Client: What is the target, and where does the binder sit?

Consultant: It is an acylphosphatase from Spirochaetaceae, possibly one domain of the protein. The binder, a nanobody, covers a helix, a strand near the C-terminus and neighbouring loops. Every structure and binding outcome here is a computer prediction, with nothing measured.

Client: The target sequence is MNGDATTHEAFEAVVRGRVQGVGFRYSTRRVALRQGLVGWVMNNSDGSVQVYAEGPPEALQKLESFLREGPPAGVVTACSIVSRPLPAGRFTTFSIRHG

The starting nanobody, numbered sequentially rather than by an antibody scheme, is QVQLQESGGGLVQPGGSLRLSCAASGRTSDTVVASWFRQAPGKEREFVAVAKLLTGYTFYADSVQGRFTVSRDDAKNTVYLQMNSLKPEDTAVYYCAIDLLDNPADDYGYWGQGTQVTVSA

Co-folded model of the target and the binder:
Amino acid sequence: MNGDATTHEAFEAVVRGRVQGVGFRYSTRRVALRQGLVGWVMNNSDGSVQVYAEGPPEALQKLESFLREGPPAGVVTACSIVSRPLPAGRFTTFSIRHG
Amino acid sequence: QVQLQESGGGLVQPGGSLRLSCAASGRTSDTVVASWFRQAPGKEREFVAVAKLLTGYTFYADSVQGRFTVSRDDAKNTVYLQMNSLKPEDTAVYYCAIDLLDNPADDYGYWGQGTQVTVSA
Repeated sequence: MNGDATTHEAFEAVVRGRVQGVGFRYSTRRVALRQGLVGWVMNNSDGSVQVYAEGPPEALQKLESFLREGPPAGVVTACSIVSRPLPAGRFTTFSIRHG
Repeated sequence: QVQLQESGGGLVQPGGSLRLSCAASGRTSDTVVASWFRQAPGKEREFVAVAKLLTGYTFYADSVQGRFTVSRDDAKNTVYLQMNSLKPEDTAVYYCAIDLLDNPADDYGYWGQGTQVTVSA
């Protein structure tokens, strides 16, 4: 039952541009929840947005597409994504972190 | 705007069964995640089970896998946790939590008050 029919993967992303104060974290969480992904999104002190996500590859691809486009009020100038080993996460929903 | 109330807890012998209910009142039409957590005395709250309502995916903590089943009755706005083959280590206060798609909160938007489950001979 737990993940037995679905292969899960994980990635971490850093999104740069005009990405803070434009609804980016809220929109990221909304996309992730709709796709059944777990993880988090946060604003970094350097002005970037950081995302960690776990889930099926097709759901992760949809989130990646959103991150590269950004919400209407934002302007994405760079989006770097790194695959992550899956086993460390104990996430049950997709959260906004502060910090 | 949303209130959650757990029920169905109680005292049960090892090997027994209980079904917990989490009734939601208010606007819950965009609920996307429903979960159960538990907290035993002197311990941190721990994850038990989650249902991801748009995809149908369920996931369970290793300690309850195969014994517990999470489900939802959309018509009643109620989430259930069927607990079978109960063990003394399942003794805890059980909490339900839900998350909504359009929720301004940073994490689970709503939590219930909890219901006590005690498994003792």

Round 1 makes V33T in CDR1 and K52H in CDR2. Val33 grazes target Leu33, Thr92 and Thr93, while Lys52 rests on target Gly36. How would these substitutions change engagement?

Consultant: They weaken predicted engagement, so the start remains the running best. No reliable pose emerges, and neither substitution can be singled out.

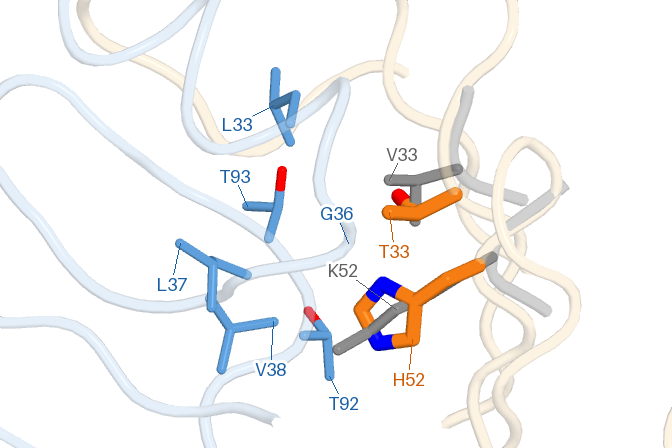
K52H and V33T near target Leu33, Gly36, Val38 and Thr92, with old side chains gray, new ones orange and target residues blue. Dashes in these pictures mark polar contacts in a single prediction; the text follows the consensus of the predictions, so the two can differ.

Client: Round 2 is A105S in CDR3, where alanine brushes target Arg29. Would this variant bind weaker than the running best, or stronger?

Consultant: Weaker, most likely. The model cannot place it confidently, and the contacts don't explain why one added hydroxyl matters.

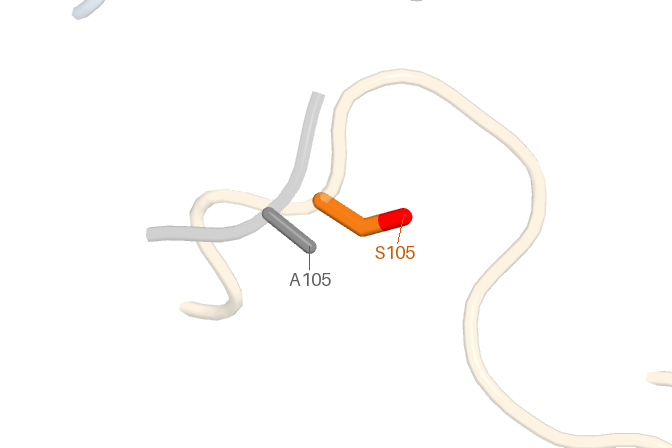
A105S, with no target residue close enough to draw.

Client: Round 3 combines L54S, L100I, L101Y and D106S. Leu54 packs against target Arg34, Leu100 skims Arg29 and Leu33, and Leu101 meets Arg30 and Arg34. Asp106 lies against target Ile96 and His98, hydrogen-bonding to both. Keep or toss?

Consultant: Toss; predicted binding worsens greatly, with no dependable pose. Tyrosine may crowd the helix, or the serines may give up useful contact.

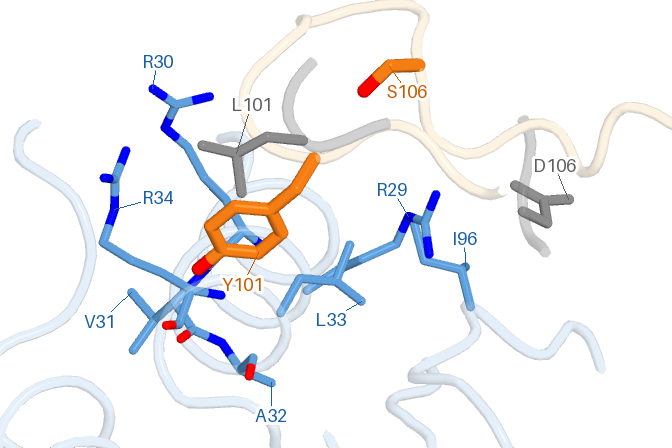
D106S and L101Y laid onto the earlier pose, near target Arg30, Arg34 and Ile96.

Client: Round 4 pairs K52L with L101V, replacing the lysine on target Gly36 and the leucine on Arg30 and Arg34. What happens to engagement?

Consultant: It strengthens in the prediction, making this the running best. Leu52 packs on target Val38, and Val101 keeps Arg34. Binder Val33 and Val50 gain target Thr93 and Thr92 respectively, while some contacts with the target's N-terminus disappear. Leucine plausibly suits the nonpolar Val38 better than a charged lysine, though the credit belongs to the pair.

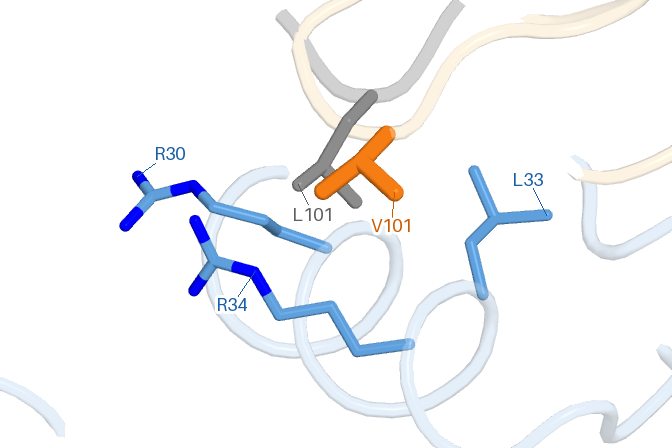
L101V beside target Arg30, Leu33 and Arg34.

Client: Round 5 is Y57N in CDR2, where tyrosine leans on target His8. Weaker or stronger?

Consultant: Far weaker, most likely, and without a trustworthy pose. Asparagine probably cannot replace the broad surface that an aromatic ring offers histidine.

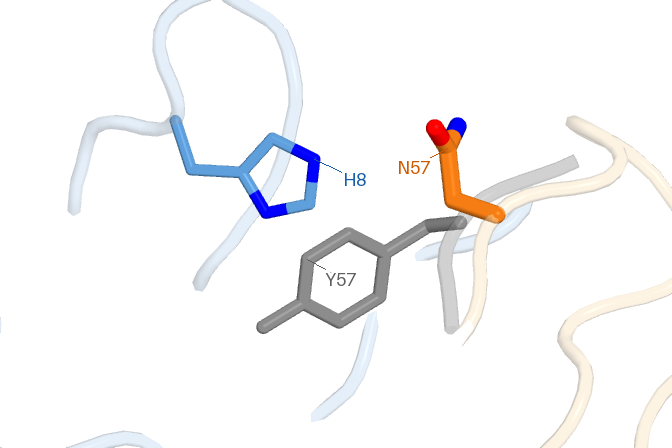
Y57N laid onto the earlier pose, beside target His8.

Client: Round 6 is L54V, shortening the CDR2 side chain on target Arg34. Keep or toss?

Consultant: Keep; predicted binding improves, and this becomes the running best. Val54 moves to target Gly36, binder Thr55 gains target Pro56, and Val101 gains target Leu33. A compact side chain may let the loop settle closer around the end of the helix.

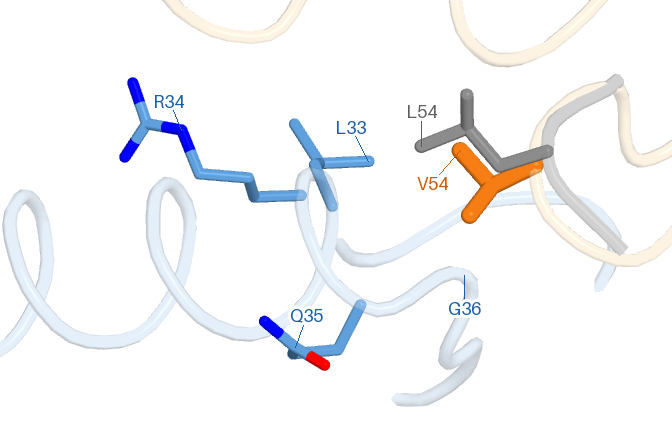
L54V near target Leu33, Arg34, Gln35 and Gly36.

Client: Round 7 brings V50G, L52R, N103L and Y108W. Val50 packs on target Thr92, Leu52 on Val38, and Asn103 grazes Tyr26 and Arg29. Tyr108 hydrogen-bonds to target Thr92 and rests on Thr93. How would engagement change?

Consultant: It is predicted to weaken sharply, leaving the pose uncertain. Possible causes include lost valine packing, a charge beside target Val38 and the missing tyrosine hydroxyl.

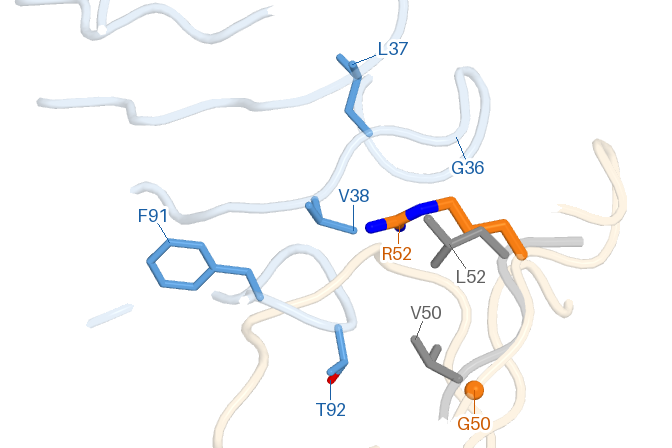
L52R and V50G laid onto the earlier pose, near target Val38, Phe91 and Thr92.

Client: Round 8 tries V33N, Y57S, F59L and D106I. Val33 contacts target Thr93, Tyr57 hydrogen-bonds to Thr7 and packs on His8, and Phe59 skims His8. Asp106 holds target Ile96 and His98. Weaker or stronger?

Consultant: Much weaker, by prediction. Asn33 adds a hydrogen bond to target Thr93, but Ser57 hardly reaches His8 and Leu59 only brushes Phe91. Ile106 keeps the backbone bond to target Ile96 yet loses His98, having no polar side chain to offer it. Losses at the two histidines may outweigh the new bond.

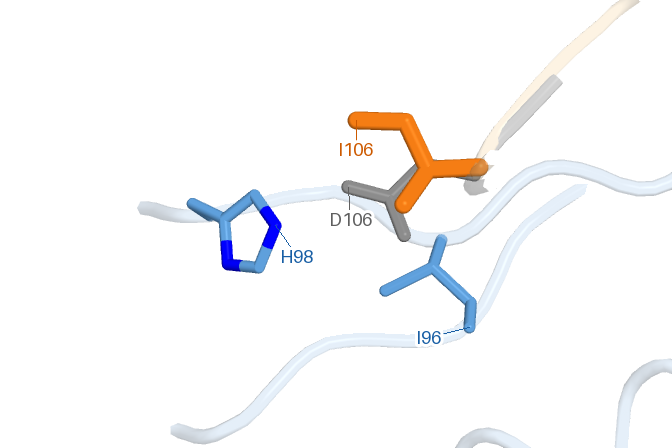
D106I beside target Ile96 and His98.

Client: Round 9 is V32F in CDR1, where valine packs against target Leu33. Keep or toss?

Consultant: Toss; expected binding falls steeply, and no convincing pose forms. Both side chains are hydrophobic, so the ring is probably too large for the space against the helix.

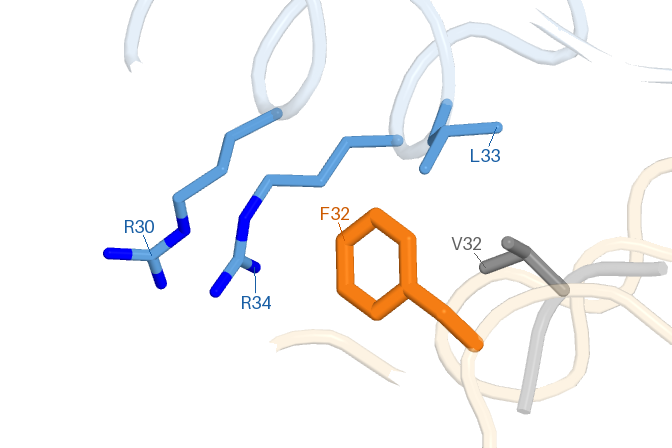
V32F near target Arg30, Leu33 and Arg34.

Client: Round 10 combines Y57G, D102T, N103L and D107N. Tyr57 contacts target Thr7 and His8, Asp102 forms a salt bridge with Arg30, and Asn103 grazes Tyr26 and Arg29. Asp107 hydrogen-bonds to target Ser95 and, through backbone, Arg29. What happens to engagement?

Consultant: Predicted engagement weakens greatly, with no settled pose. Removing two negative charges near an arginine-rich helix could hurt, but losing the tyrosine might suffice.

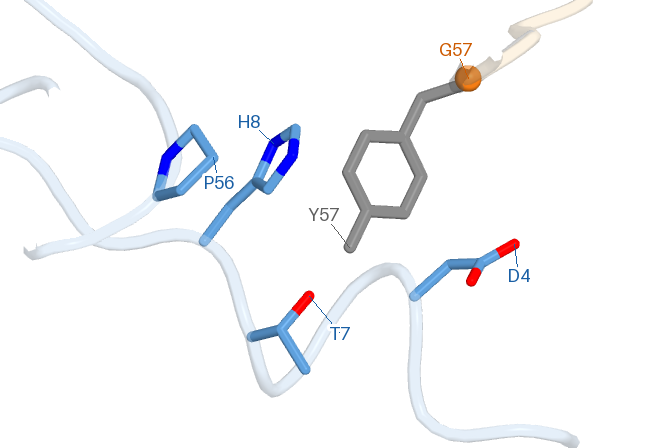
Y57G laid onto the earlier pose, near target Thr7, His8 and Pro56.

Client: Round 11 makes V32L, S35F, D102L and D106E. Val32 meets target Leu33, Ser35 skims Thr92, Asp102 pairs with Arg30, and Asp106 binds Ile96 and His98. Weaker or stronger?

Consultant: Far weaker, most likely, and the placement is unreliable. Leucine cannot form the salt bridge, and the added bulk at binder positions 32 and 35 may not fit.

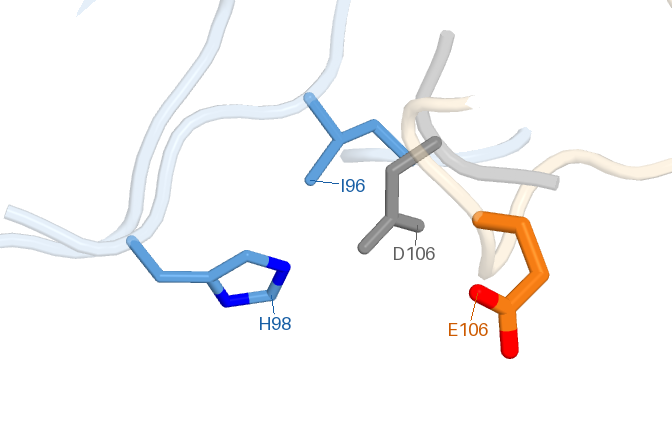
D106E laid onto the earlier pose, beside target Ile96 and His98.

Client: Round 12 has L52Q, V54L, A105S and D106E. Leu52 sits on target Val38 and Val54 on Gly36. Ala105's backbone hydrogen-bonds to target Arg29, and Asp106 engages Ile96 and His98. Keep or toss?

Consultant: Toss; modelled binding worsens. Ser105 and Glu106 preserve their predecessors' contacts. Gln52 trades target Val38 for a hydrogen bond to Thr92's backbone, and Leu54 returns to Arg34. That undoes the favorable round 6 substitution, which probably explains part of the decline.

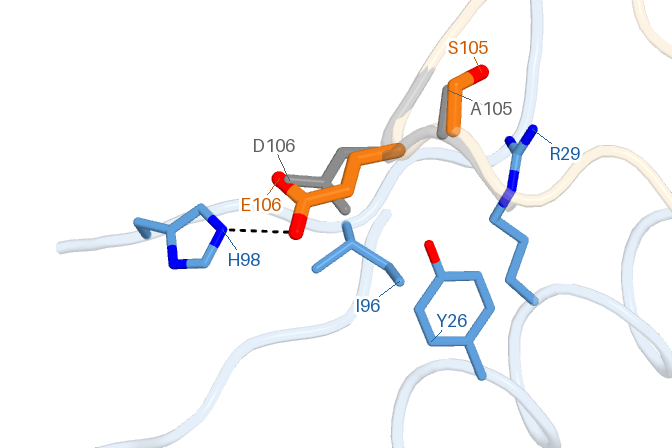
D106E and A105S near target Tyr26, Arg29, Ile96 and His98.

Client: Round 13 pairs A105D with Y108P. Ala105 has its backbone bond to target Arg29, while Tyr108 hydrogen-bonds to Thr92 and packs on Thr93. How would engagement change?

Consultant: It weakens severely in the model, which finds no secure pose. Proline lacks tyrosine's reach and hydroxyl and could distort CDR3, though the aspartate may also contribute.

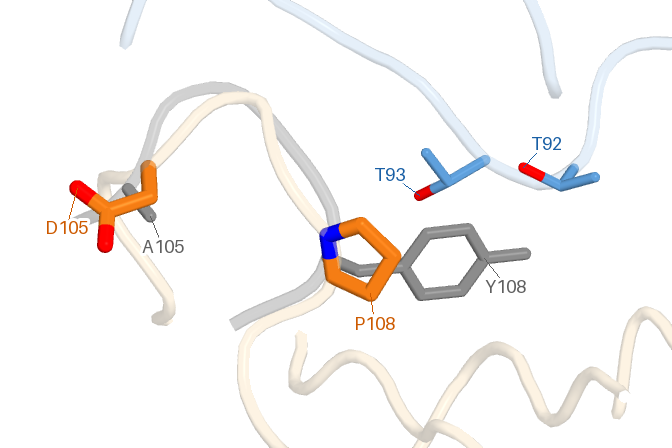
A105D and Y108P, with target Thr92 and Thr93.

Client: Round 14 tries V32I, L52F, Y108P and G109A. Val32 touches target Leu33, Leu52 touches Val38, and Tyr108 holds Thr92 and Thr93. Gly109 has no lasting contact. Weaker or stronger?

Consultant: Much weaker, most likely, with the pose unresolved. Proline again replaces the tyrosine, so this says little about whether the larger side chains at binder positions 32 and 52 could fit.

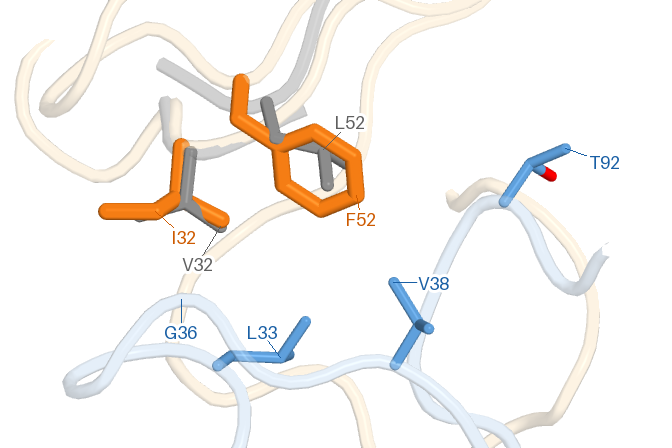
L52F and V32I laid onto the earlier pose, near target Leu33, Gly36, Val38 and Thr92.

Client: Round 15 is T55G with Y57L. Thr55 packs on target Gly36 and Pro56, and Tyr57 contacts Thr7 and His8. Keep or toss?

Consultant: Toss; predicted binding is far worse. Gly55 makes no stable contact, Leu57 still reaches target His8 but loses the Thr7 hydrogen bond, and Val101 slips off target Leu33. The smaller side chains seem to leave CDR2 too little grip.

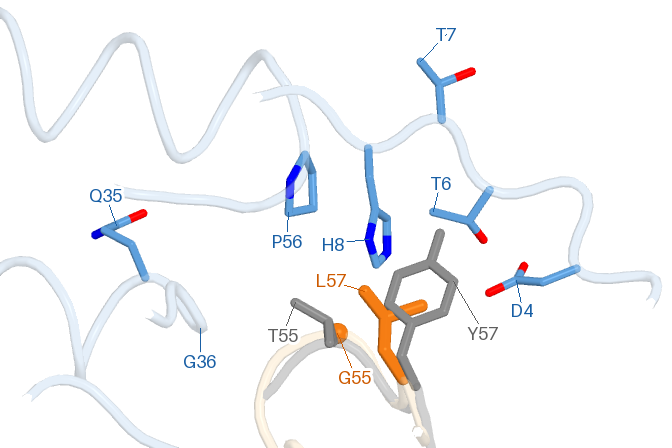
Y57L and T55G near target Thr7, His8, Gly36 and Pro56.

Client: Round 16 combines A34S, V54E, N103G and A105S. Ala34 has no regular contact, Val54 rests on target Gly36, Asn103 brushes Tyr26 and Arg29, and Ala105's backbone bonds to Arg29. What happens to engagement?

Consultant: It is expected to weaken greatly, and no clear pose appears. A long, charged glutamate may suit the spot by target Gly36 poorly, and glycine could loosen CDR3.

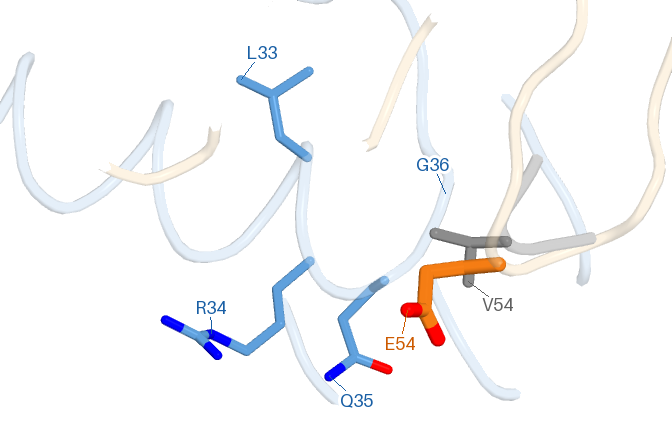
V54E near target Leu33, Arg34, Gln35 and Gly36.

Client: Round 17 makes T31I, L53Y, L100G and A105S. Thr31 and Leu53 lack steady contacts, Leu100 grazes target Leu33, and Ala105's backbone bonds to Arg29. Weaker or stronger?

Consultant: Stronger, most likely, so all four enter the running best. Ile31 and Tyr53 still lack steady contacts, Gly100 skims target Arg29 and Leu33, and Ser105 keeps the backbone bond. Binder Val54 gains target Gln35. The contacts explain little, so loop shape may be responsible. A105S alone hurt the starting design and cannot be assumed to help here.

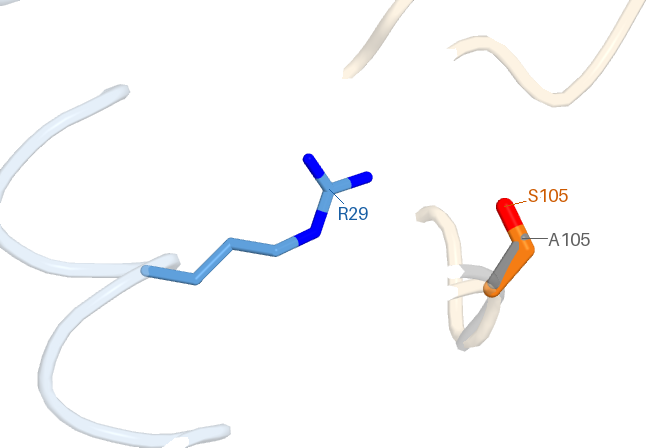
A105S beside target Arg29.

Client: Round 18 pairs S35L with Y108N. Ser35 lightly touches target Thr92, while Tyr108 hydrogen-bonds to Thr92 and packs on Thr93. Keep or toss?

Consultant: Toss; computed binding worsens greatly, without a credible pose. Asparagine may be too short to span tyrosine's contacts, or leucine may crowd target Thr92.

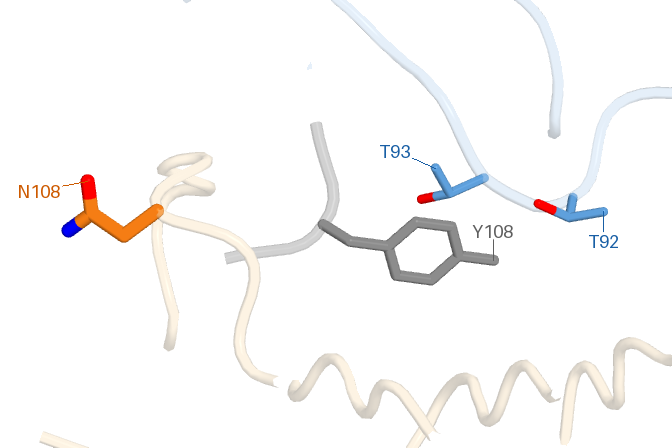
Y108N laid onto the earlier pose, beside target Thr92 and Thr93.

Client: Which design is best overall?

Consultant: The round 17 design, carrying T31I, K52L, L53Y, L54V, L100G, L101V and A105S. Its interface is confidently modelled, and its predicted binding is far better than the start's.

Its sequence is QVQLQESGGGLVQPGGSLRLSCAASGRTSDIVVASWFRQAPGKEREFVAVALYVTGYTFYADSVQGRFTVSRDDAKNTVYLQMNSLKPEDTAVYYCAIDGVDNPSDDYGYWGQGTQVTVSA

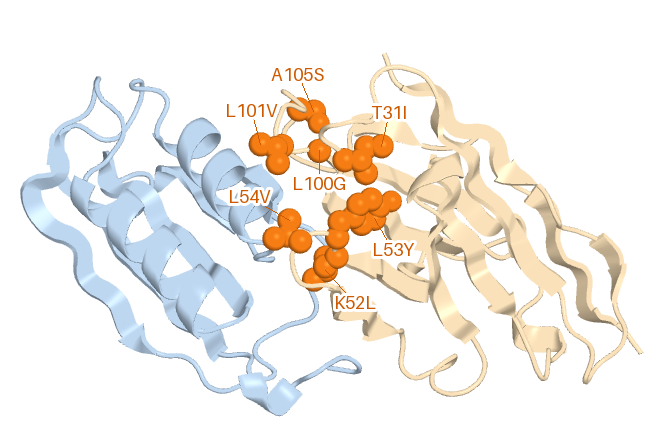
The final complex, with the target pale blue, the binder pale orange and side chains that differ from the start as orange spheres.

Client: What does this target want from a binder?

Consultant: The predictions favor modestly sized nonpolar side chains around the helix: binder Val32 and Val101 on target Leu33, Val54 on Gln35 and Gly36, and Leu52 on Val38. Binder Thr55 covers target Pro56, and Tyr57 lays its ring against His8.

In CDR3, they favor keeping the acids: Asp99 and Asp102 pair with target Arg29 and Arg30, Asp106 bonds to Ile96's backbone and His98, and Asp107 to Ser95. Binder Tyr108 supplies a ring and hydroxyl to target Thr92 and Thr93, supported by Val33, Phe47 and Val50.

The clearest things to avoid are aromatic bulk at binder position 32, a small polar replacement for Tyr57, and the longer leucine at 54. Removing CDR3 acids, replacing Tyr108 or enlarging Ser35 also goes with poorer predicted binding, though only ever alongside other substitutions.